Our starting design is a nanobody that sits against a largely helical surface of a thioredoxin-dependent peroxiredoxin from Bacillota.

Here is the target: MSLSEKLQSYREESLSKKNEEDKSIMLETAENLRKLEIEKNALKEGDKIPAFKLKNAIGETIKIYDVLSKGPIIINFYRGAWCPYCNLEIAAYQEVLPEIKKRGAHLVAISPELPDITMTLKEKHALEFEILSDTDNMVAKEFGLVFKLEDKLVALYKKMGIDLVVSQGNRNSELPIPATYVVDTNGIIKLSYLNSDYTKRLEPMDAINALD

And here is the nanobody: DVQLVESGGGLVQAGGSLRLSCAASGFRLRIEWLYWGRQAPGKGREWVSGIALADRFTAYASSVKGRFTISRDNAKNTLYLQMNNLKPEDTALYYCAKGKDYGFFFEHTDNFDYWGQGTQVTVSS

Modelled complex:
Amino acid sequence: MSLSEKLQSYREESLSKKNEEDKSIMLETAENLRKLEIEKNALKEGDKIPAFKLKNAIGETIKIYDVLSKGPIIINFYRGAWCPYCNLEIAAYQEVLPEIKKRGAHLVAISPELPDITMTLKEKHALEFEILSDTDNMVAKEFGLVFKLEDKLVALYKKMGIDLVVSQGNRNSELPIPATYVVDTNGIIKLSYLNSDYTKRLEPMDAINALD
Amino acid sequence: DVQLVESGGGLVQAGGSLRLSCAASGFRLRIEWLYWGRQAPGKGREWVSGIALADRFTAYASSVKGRFTISRDNAKNTLYLQMNNLKPEDTALYYCAKGKDYGFFFEHTDNFDYWGQGTQVTVSS
């Protein structure tokens, strides 16, 4: 089953279990985000990525251009360990990691979550690639990926057991639009995928194919 | 094999306290979304409490908030529910549950993936 099929199946199951009020909030806020067209201003194919450094799950500083000096990179921005779609995507990347390595490339995943939470995600999926903590979404903002959640969605998330203050260590109520970038050794984006619908993700093999 | 075994239930007078335990095997508690649920006679299953996100997050049903405390001991792979100031309406079969690998609606038992057989708590007036 492809990642897209798993994501669609989970979405259908999840929506079928929500009461109409909660479903309406989720669908309305998703549509409002789509109308903002944030992706128009995001970094895209042909752009050069900024230099940045971020902490990994064990607190070590990872400089992105040091990684890039060793080969191309697939960069995956995700929302957090609380997000089921992110969990499915991260697990799918772990399954194809040997294909990424075979092409001399590296994979890094980036979210605004604190390092101890990223460590729990790494442990849960036995991940063998770097997971970086983008405190306050500083890097995601440079990529043009960040939006602020509507208050009613923040309230719904808390009802569902999701507290972004706890997971991110700030009160900004911000998330990145999930995005995948394939970047060559010169720092140039060869493929960009982002969709304001957070339930949709690029197939990992499509990212890998862009390395060719 | 995933197994969850509850203990610590019993008969207690109103106003009393009990501490429930849930011994887990087949997975590590630390990395999972974990819950307590309960089922009173003649009623559906009710979500009671949850813990997640490296223990940074805990949540409680409004009916038990301030009286119940969820915790876990990762070294013993054991989940706990400390129940204080018990009321007759707390009488139920209490069970612990592991959430789905990628689902986490805390306040709805439909997200429970595995659960134990439960331990009976009976609160007399």

Numbering runs sequentially along each chain, with no antibody scheme. Every structure and outcome you'll meet is computed, and none is measured at the bench.

In the binder's CDR1, Arg30 forms a salt bridge with target Glu123. In CDR2, Arg56 pairs with target Asp116, while Leu53 leans on target Ile117. CDR3 spreads Tyr102, Phe104, Phe105 and Phe106 over a mostly hydrophobic patch that includes the target's Trp82, Pro84 and Met160. This design is our running best to begin with.

The first mutation is isoleucine 31 to threonine, and the predicted interface is plausibly as stable as before. In CDR1, Ile31 rests against target Glu123; threonine keeps that contact and also reaches Lys124. Both side chains branch at the beta carbon, so similar shape may be enough here. We keep the starting design.

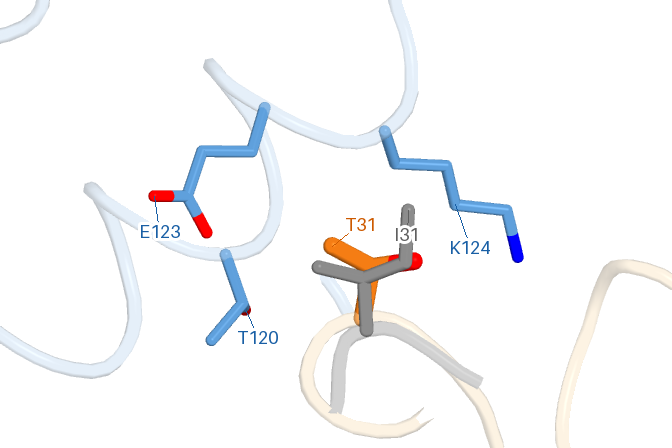
Isoleucine 31 (gray) to threonine (orange), with the target's Thr120, Glu123 and Lys124 in blue. The close-ups each come from a single predicted structure, whose polar contacts are dashed; some don't hold up in repeat predictions, and the text doesn't count them.

Next comes phenylalanine 104 to valine, and in the modelled complex this variant binds about as favorably as the running best. The CDR3 ring touches the target's Trp82, Pro84 and Ile162, whereas valine touches Met160 and Ile162. One set of hydrophobic contacts seems to stand in for another, and Phe104 stays.

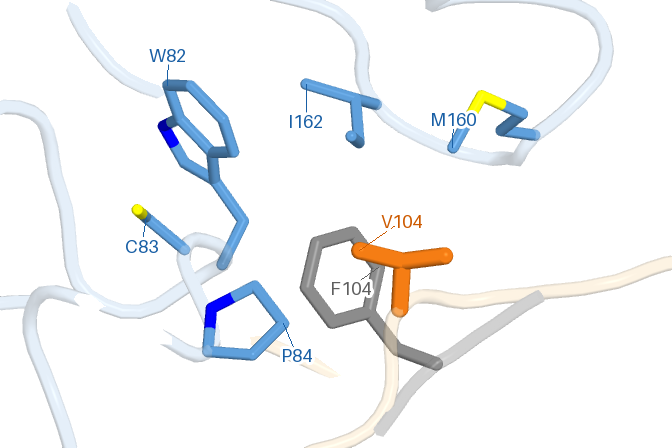
Phenylalanine 104 to valine, with the target's Trp82, Pro84, Met160 and Ile162.

For phenylalanine 105 to threonine, binding is predicted to be worse. Phe105 lies against the target's Lys18 and Met160, and a small polar side chain probably cannot cover the same surface. The variant has no reliable docked position, so we can't say what threonine touches. We set it aside.

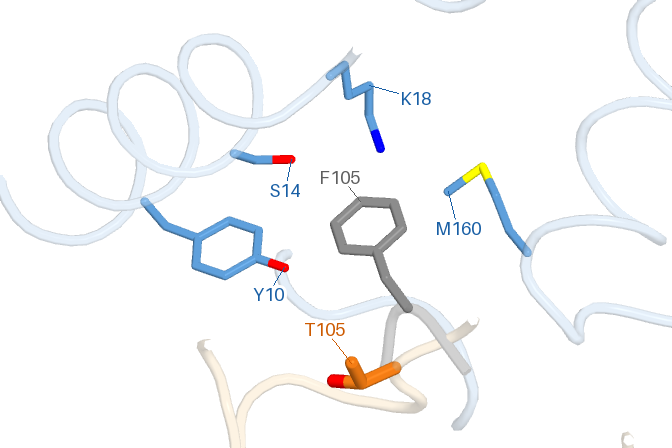
Phenylalanine 105 to threonine, with the target's Tyr10, Ser14, Lys18 and Met160.

Now take alanine 52 to glycine together with threonine 58 to isoleucine. The predicted interface is plausibly far more stable, and this becomes the running best. Neither CDR2 position does much directly: residue 52 has no lasting target contact before or after, and Ile58 only brushes target Gly161. But the binder's Leu53 gains contacts with the target's Thr120, Leu121 and Lys124, while a few others disappear, including binder Phe57 against target Asp163. Perhaps the pair lets the loop settle differently, though we can't divide the credit.

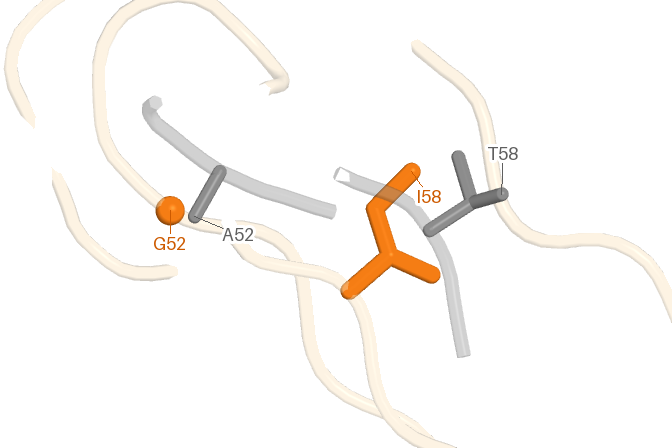
Threonine 58 to isoleucine and alanine 52 to glycine, with no target residue near enough to draw.

On that background, we change tryptophan 33 to methionine and alanine 54 to threonine. In the modelled complex, this variant binds far less favorably than the running best. Met33, in CDR1, loses the tryptophan's contact with target Trp82. Ala54 fits against the target's Asp116 and Ile117, whereas threonine only grazes Thr120. The cost could come from the missing ring, from extra bulk in a snug spot, or from both.

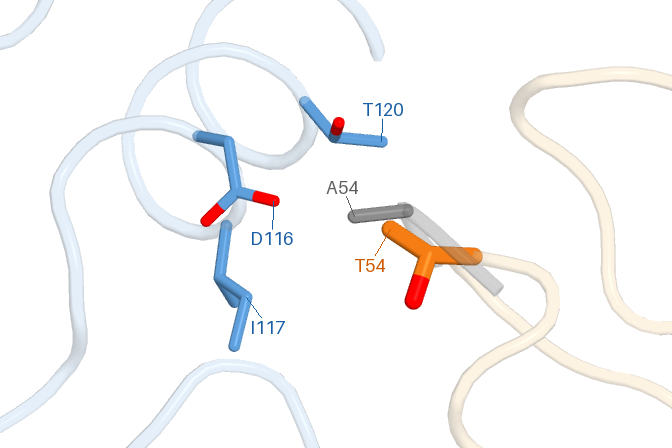
Alanine 54 to threonine, with the target's Asp116, Ile117 and Thr120.

With glutamate 107 to glutamine, the nanobody is predicted to bind better, and we carry the mutation forward. This CDR3 glutamate only skims target Lys159, but glutamine makes a hydrogen bond to that residue's backbone. An amide can donate a hydrogen bond to a carbonyl and a carboxylate cannot, which likely explains the gain. The binder's Phe105 also picks up target Met26, and its Lys100 is no longer close to the like charge of target Lys17.

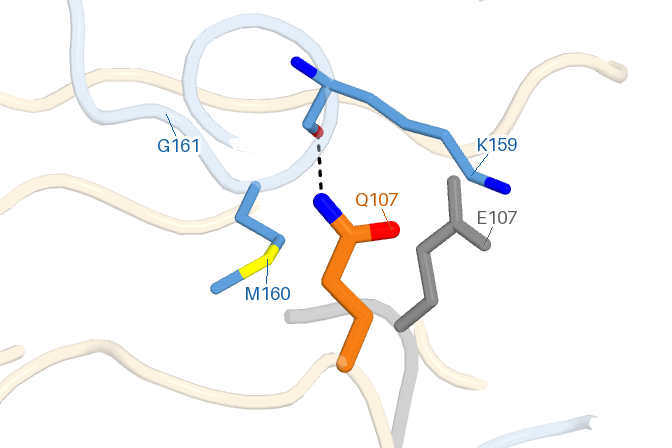
Glutamate 107 to glutamine, with the target's Lys159, Met160 and Gly161.

After isoleucine 58 to threonine and glutamine 107 to glutamate, the predicted interface is plausibly far less stable. Both are reversions, leaving Gly52 as the only change from the start. The bond to the target's Lys159 backbone goes, the nanobody shifts, and its Leu53 leaves the target's Thr120 and Leu121. Gly52 alone apparently cannot hold the arrangement, so Ile58 and Gln107 stay.

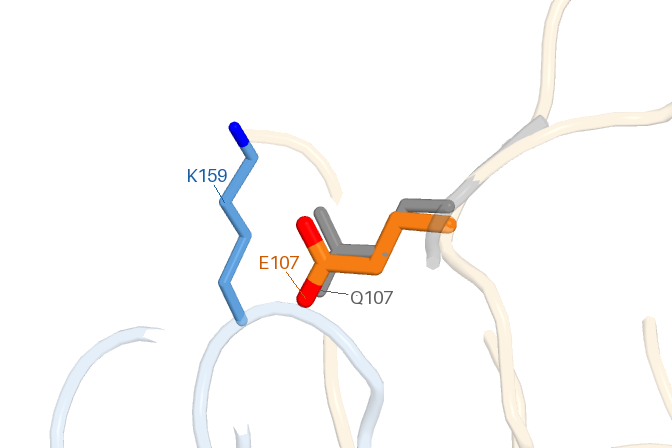
Glutamine 107 to glutamate near target Lys159, with the old binder laid onto the new pose.

The next variant combines isoleucine 31 to valine with tyrosine 102 to threonine, and its computed binding is far less favorable than that of the running best. Valine keeps isoleucine's contacts with the target's Thr120 and Lys124 and adds Glu123. Threonine, however, scarcely reaches the target's Tyr10, Pro84 and Leu88, where the tyrosine ring rests. The lost ring is the likelier cause, although the pairing doesn't isolate it.

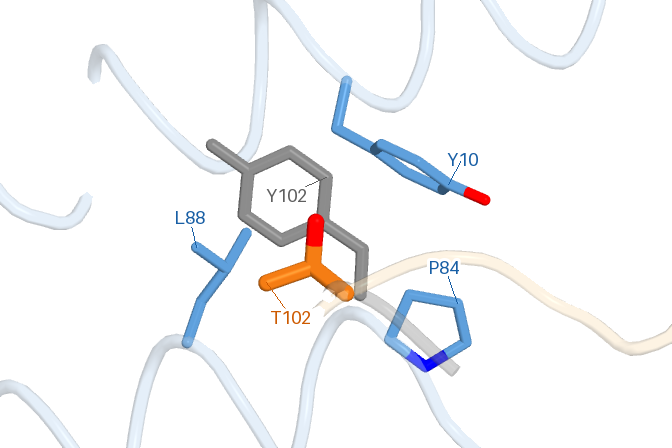
Tyrosine 102 to threonine, with the target's Tyr10, Pro84 and Leu88.

For isoleucine 31 to asparagine with phenylalanine 57 to isoleucine, predicted binding is far worse. In the running best, Ile31 meets the target's Thr120 and Lys124, and Phe57 sits among its Trp82, Ile117 and Ser167. Making one position polar and removing a ring from the other may weaken both patches, but the variant's placement is too uncertain to tell.

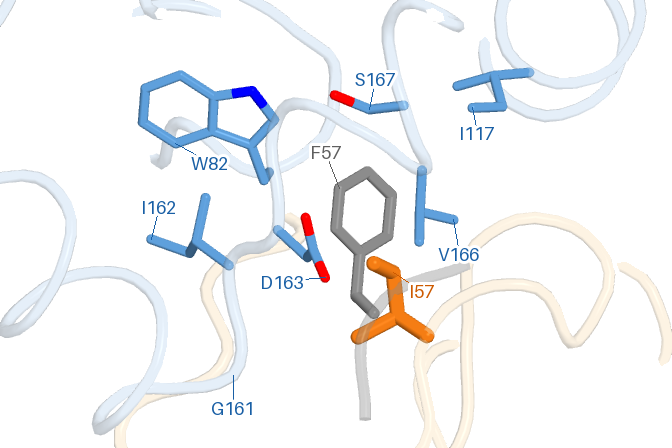
Phenylalanine 57 to isoleucine, with target residues including Trp82, Ile117 and Ser167.

Change alanine 59 to methionine and phenylalanine 105 to tryptophan, and the modelled interface is plausibly far less stable. Met59, in CDR2, settles against target Gly161, which alanine only brushes. But consider where Phe105 sits in the running best: in a pocket lined by the target's Met26, Trp82, Pro84, Tyr157, Met160, Ile162 and Tyr198, with a backbone hydrogen bond to Lys18. Tryptophan makes only a glancing contact with target Ser14. It may be too large for the pocket, though Met59 could share the blame.

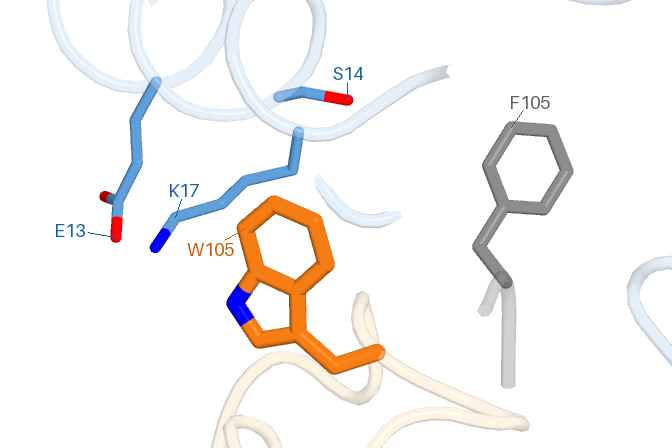
Phenylalanine 105 to tryptophan near the target's Glu13, Ser14 and Lys17, with the old binder laid onto the new pose.

With leucine 53 to tryptophan and arginine 56 to phenylalanine, the modelled nanobody binds far less favorably than the running best. Arg56 has both a salt bridge to target Asp116 and a hydrogen bond to the backbone of target Val166, and a phenyl ring can supply neither. Tryptophan may also crowd leucine's place against the target's Thr120 and Leu121. No trustworthy pose emerges to check either idea.

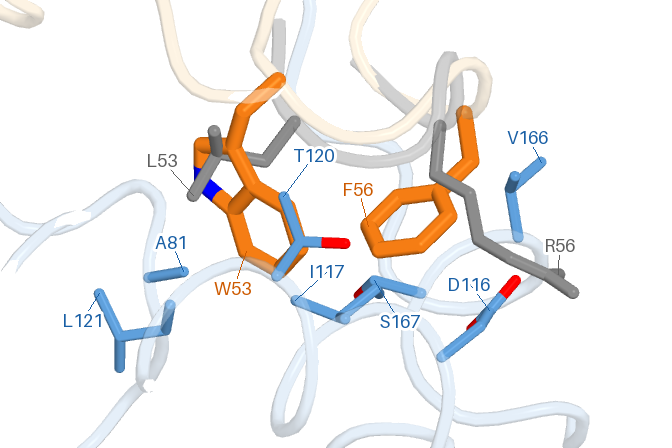
Arginine 56 to phenylalanine and leucine 53 to tryptophan, laid onto the earlier design's pose, with the target's Asp116, Thr120, Leu121 and Val166.

For aspartate 101 to glutamine alone, binding is predicted to be far worse. This CDR3 aspartate forms a salt bridge with target Lys124. The longer, neutral glutamine lies against target His125 instead, and the binder's Phe105 loses touch with target Trp82. That suggests the charge pair matters, and may help position the loop.

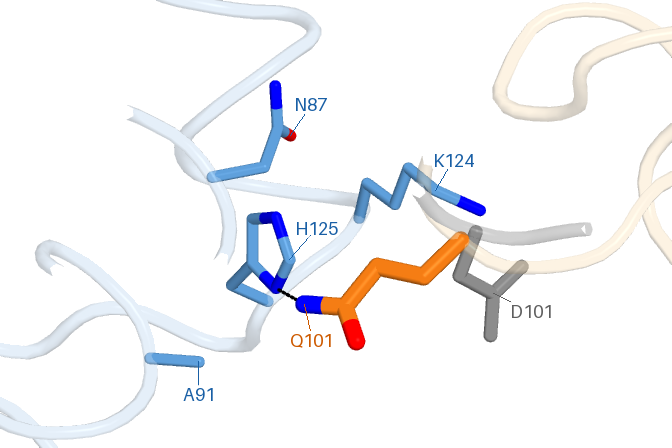
Aspartate 101 to glutamine, with the target's Asn87, Ala91, Lys124 and His125.

After arginine 28 to lysine and glutamine 107 to valine, the computed interface is plausibly far less stable. Position 28, in CDR1, gives up only a faint contact with target Glu123. Valine's side chain cannot bond to the target's Lys159 backbone; the pose shifts, and binder Arg56 also loses its bond to target Val166. We can't separate the mutations, but the result fits a role for the amide at 107.

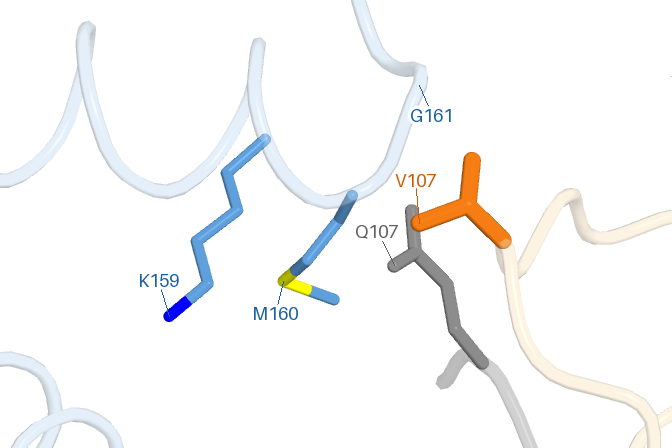
Glutamine 107 to valine, with the target's Lys159, Met160 and Gly161.

The phenylalanine 57 to leucine variant binds far less favorably than the running best in the modelled complex. Leucine touches target Gly161 in place of Trp82, Ile117 and Ser167. The nanobody shifts, and its Leu53 comes away from the target's Thr120 and Leu121. Since leucine is hydrophobic too, the broad, flat shape of the ring appears to be what counts.

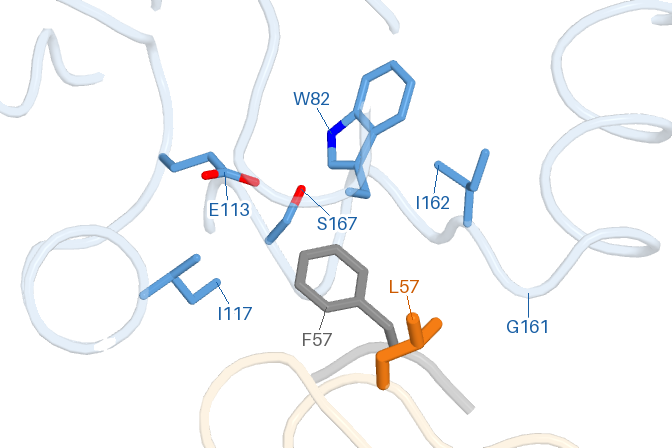
Phenylalanine 57 to leucine, with the target's Trp82, Ile117, Gly161 and Ser167.

For arginine 56 to isoleucine with tyrosine 102 to methionine, predicted binding is far worse. Isoleucine cannot reproduce arginine's polar links to the target's Asp116 and Val166, and flexible methionine may be a poor substitute for a ring against its Tyr10, Pro84 and Leu88. We are reasoning from the old contacts, because the new complex can't be placed with confidence.

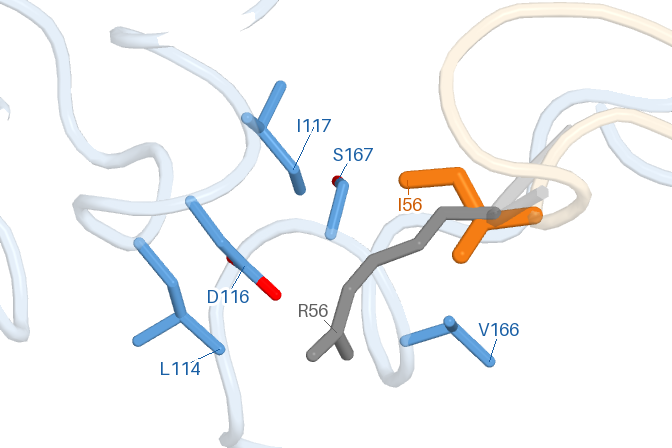
Arginine 56 to isoleucine, with the target's Asp116, Ile117 and Val166.

So the best design overall carries alanine 52 to glycine, threonine 58 to isoleucine and glutamate 107 to glutamine. Its interface is confidently modelled, and it is predicted to bind far better than the start.

Here is its sequence: DVQLVESGGGLVQAGGSLRLSCAASGFRLRIEWLYWGRQAPGKGREWVSGIGLADRFIAYASSVKGRFTISRDNAKNTLYLQMNNLKPEDTALYYCAKGKDYGFFFQHTDNFDYWGQGTQVTVSS

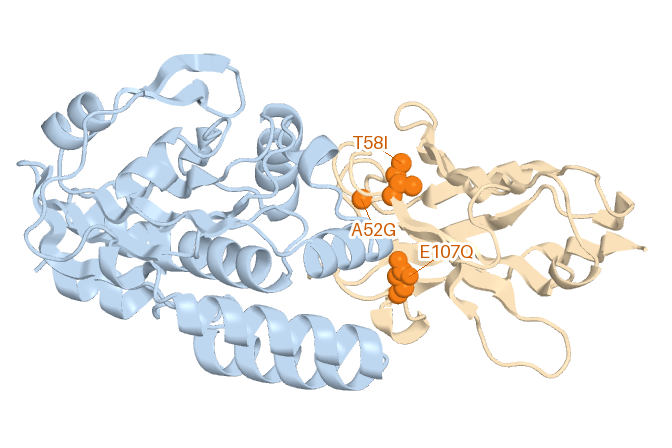
The final complex, with the target pale blue, the binder pale orange and the side chains that differ from the start as orange spheres.

What does this target want from a binder? The predictions favor phenylalanine at 57 against the target's Trp82 and Ile117, phenylalanine at 105 in the hydrophobic pocket, and probably tyrosine at 102. Around those rings, they favor well-matched polar groups: aspartate at 101 for target Lys124, glutamine at 107 for the target's Lys159 backbone and, judging from paired mutations, arginine at 56 for target Asp116. They also favor keeping Gly52 and Ile58 together, with Leu53 against the target's Thr120 and Leu121. Threonine at 31 and valine at 104 look tolerable, at least in the starting design. What the predictions warn against is trading the rings at 57, 102 and 105 for smaller side chains, stripping out those polar partners and, more tentatively, adding bulk at 53, 54 or 105.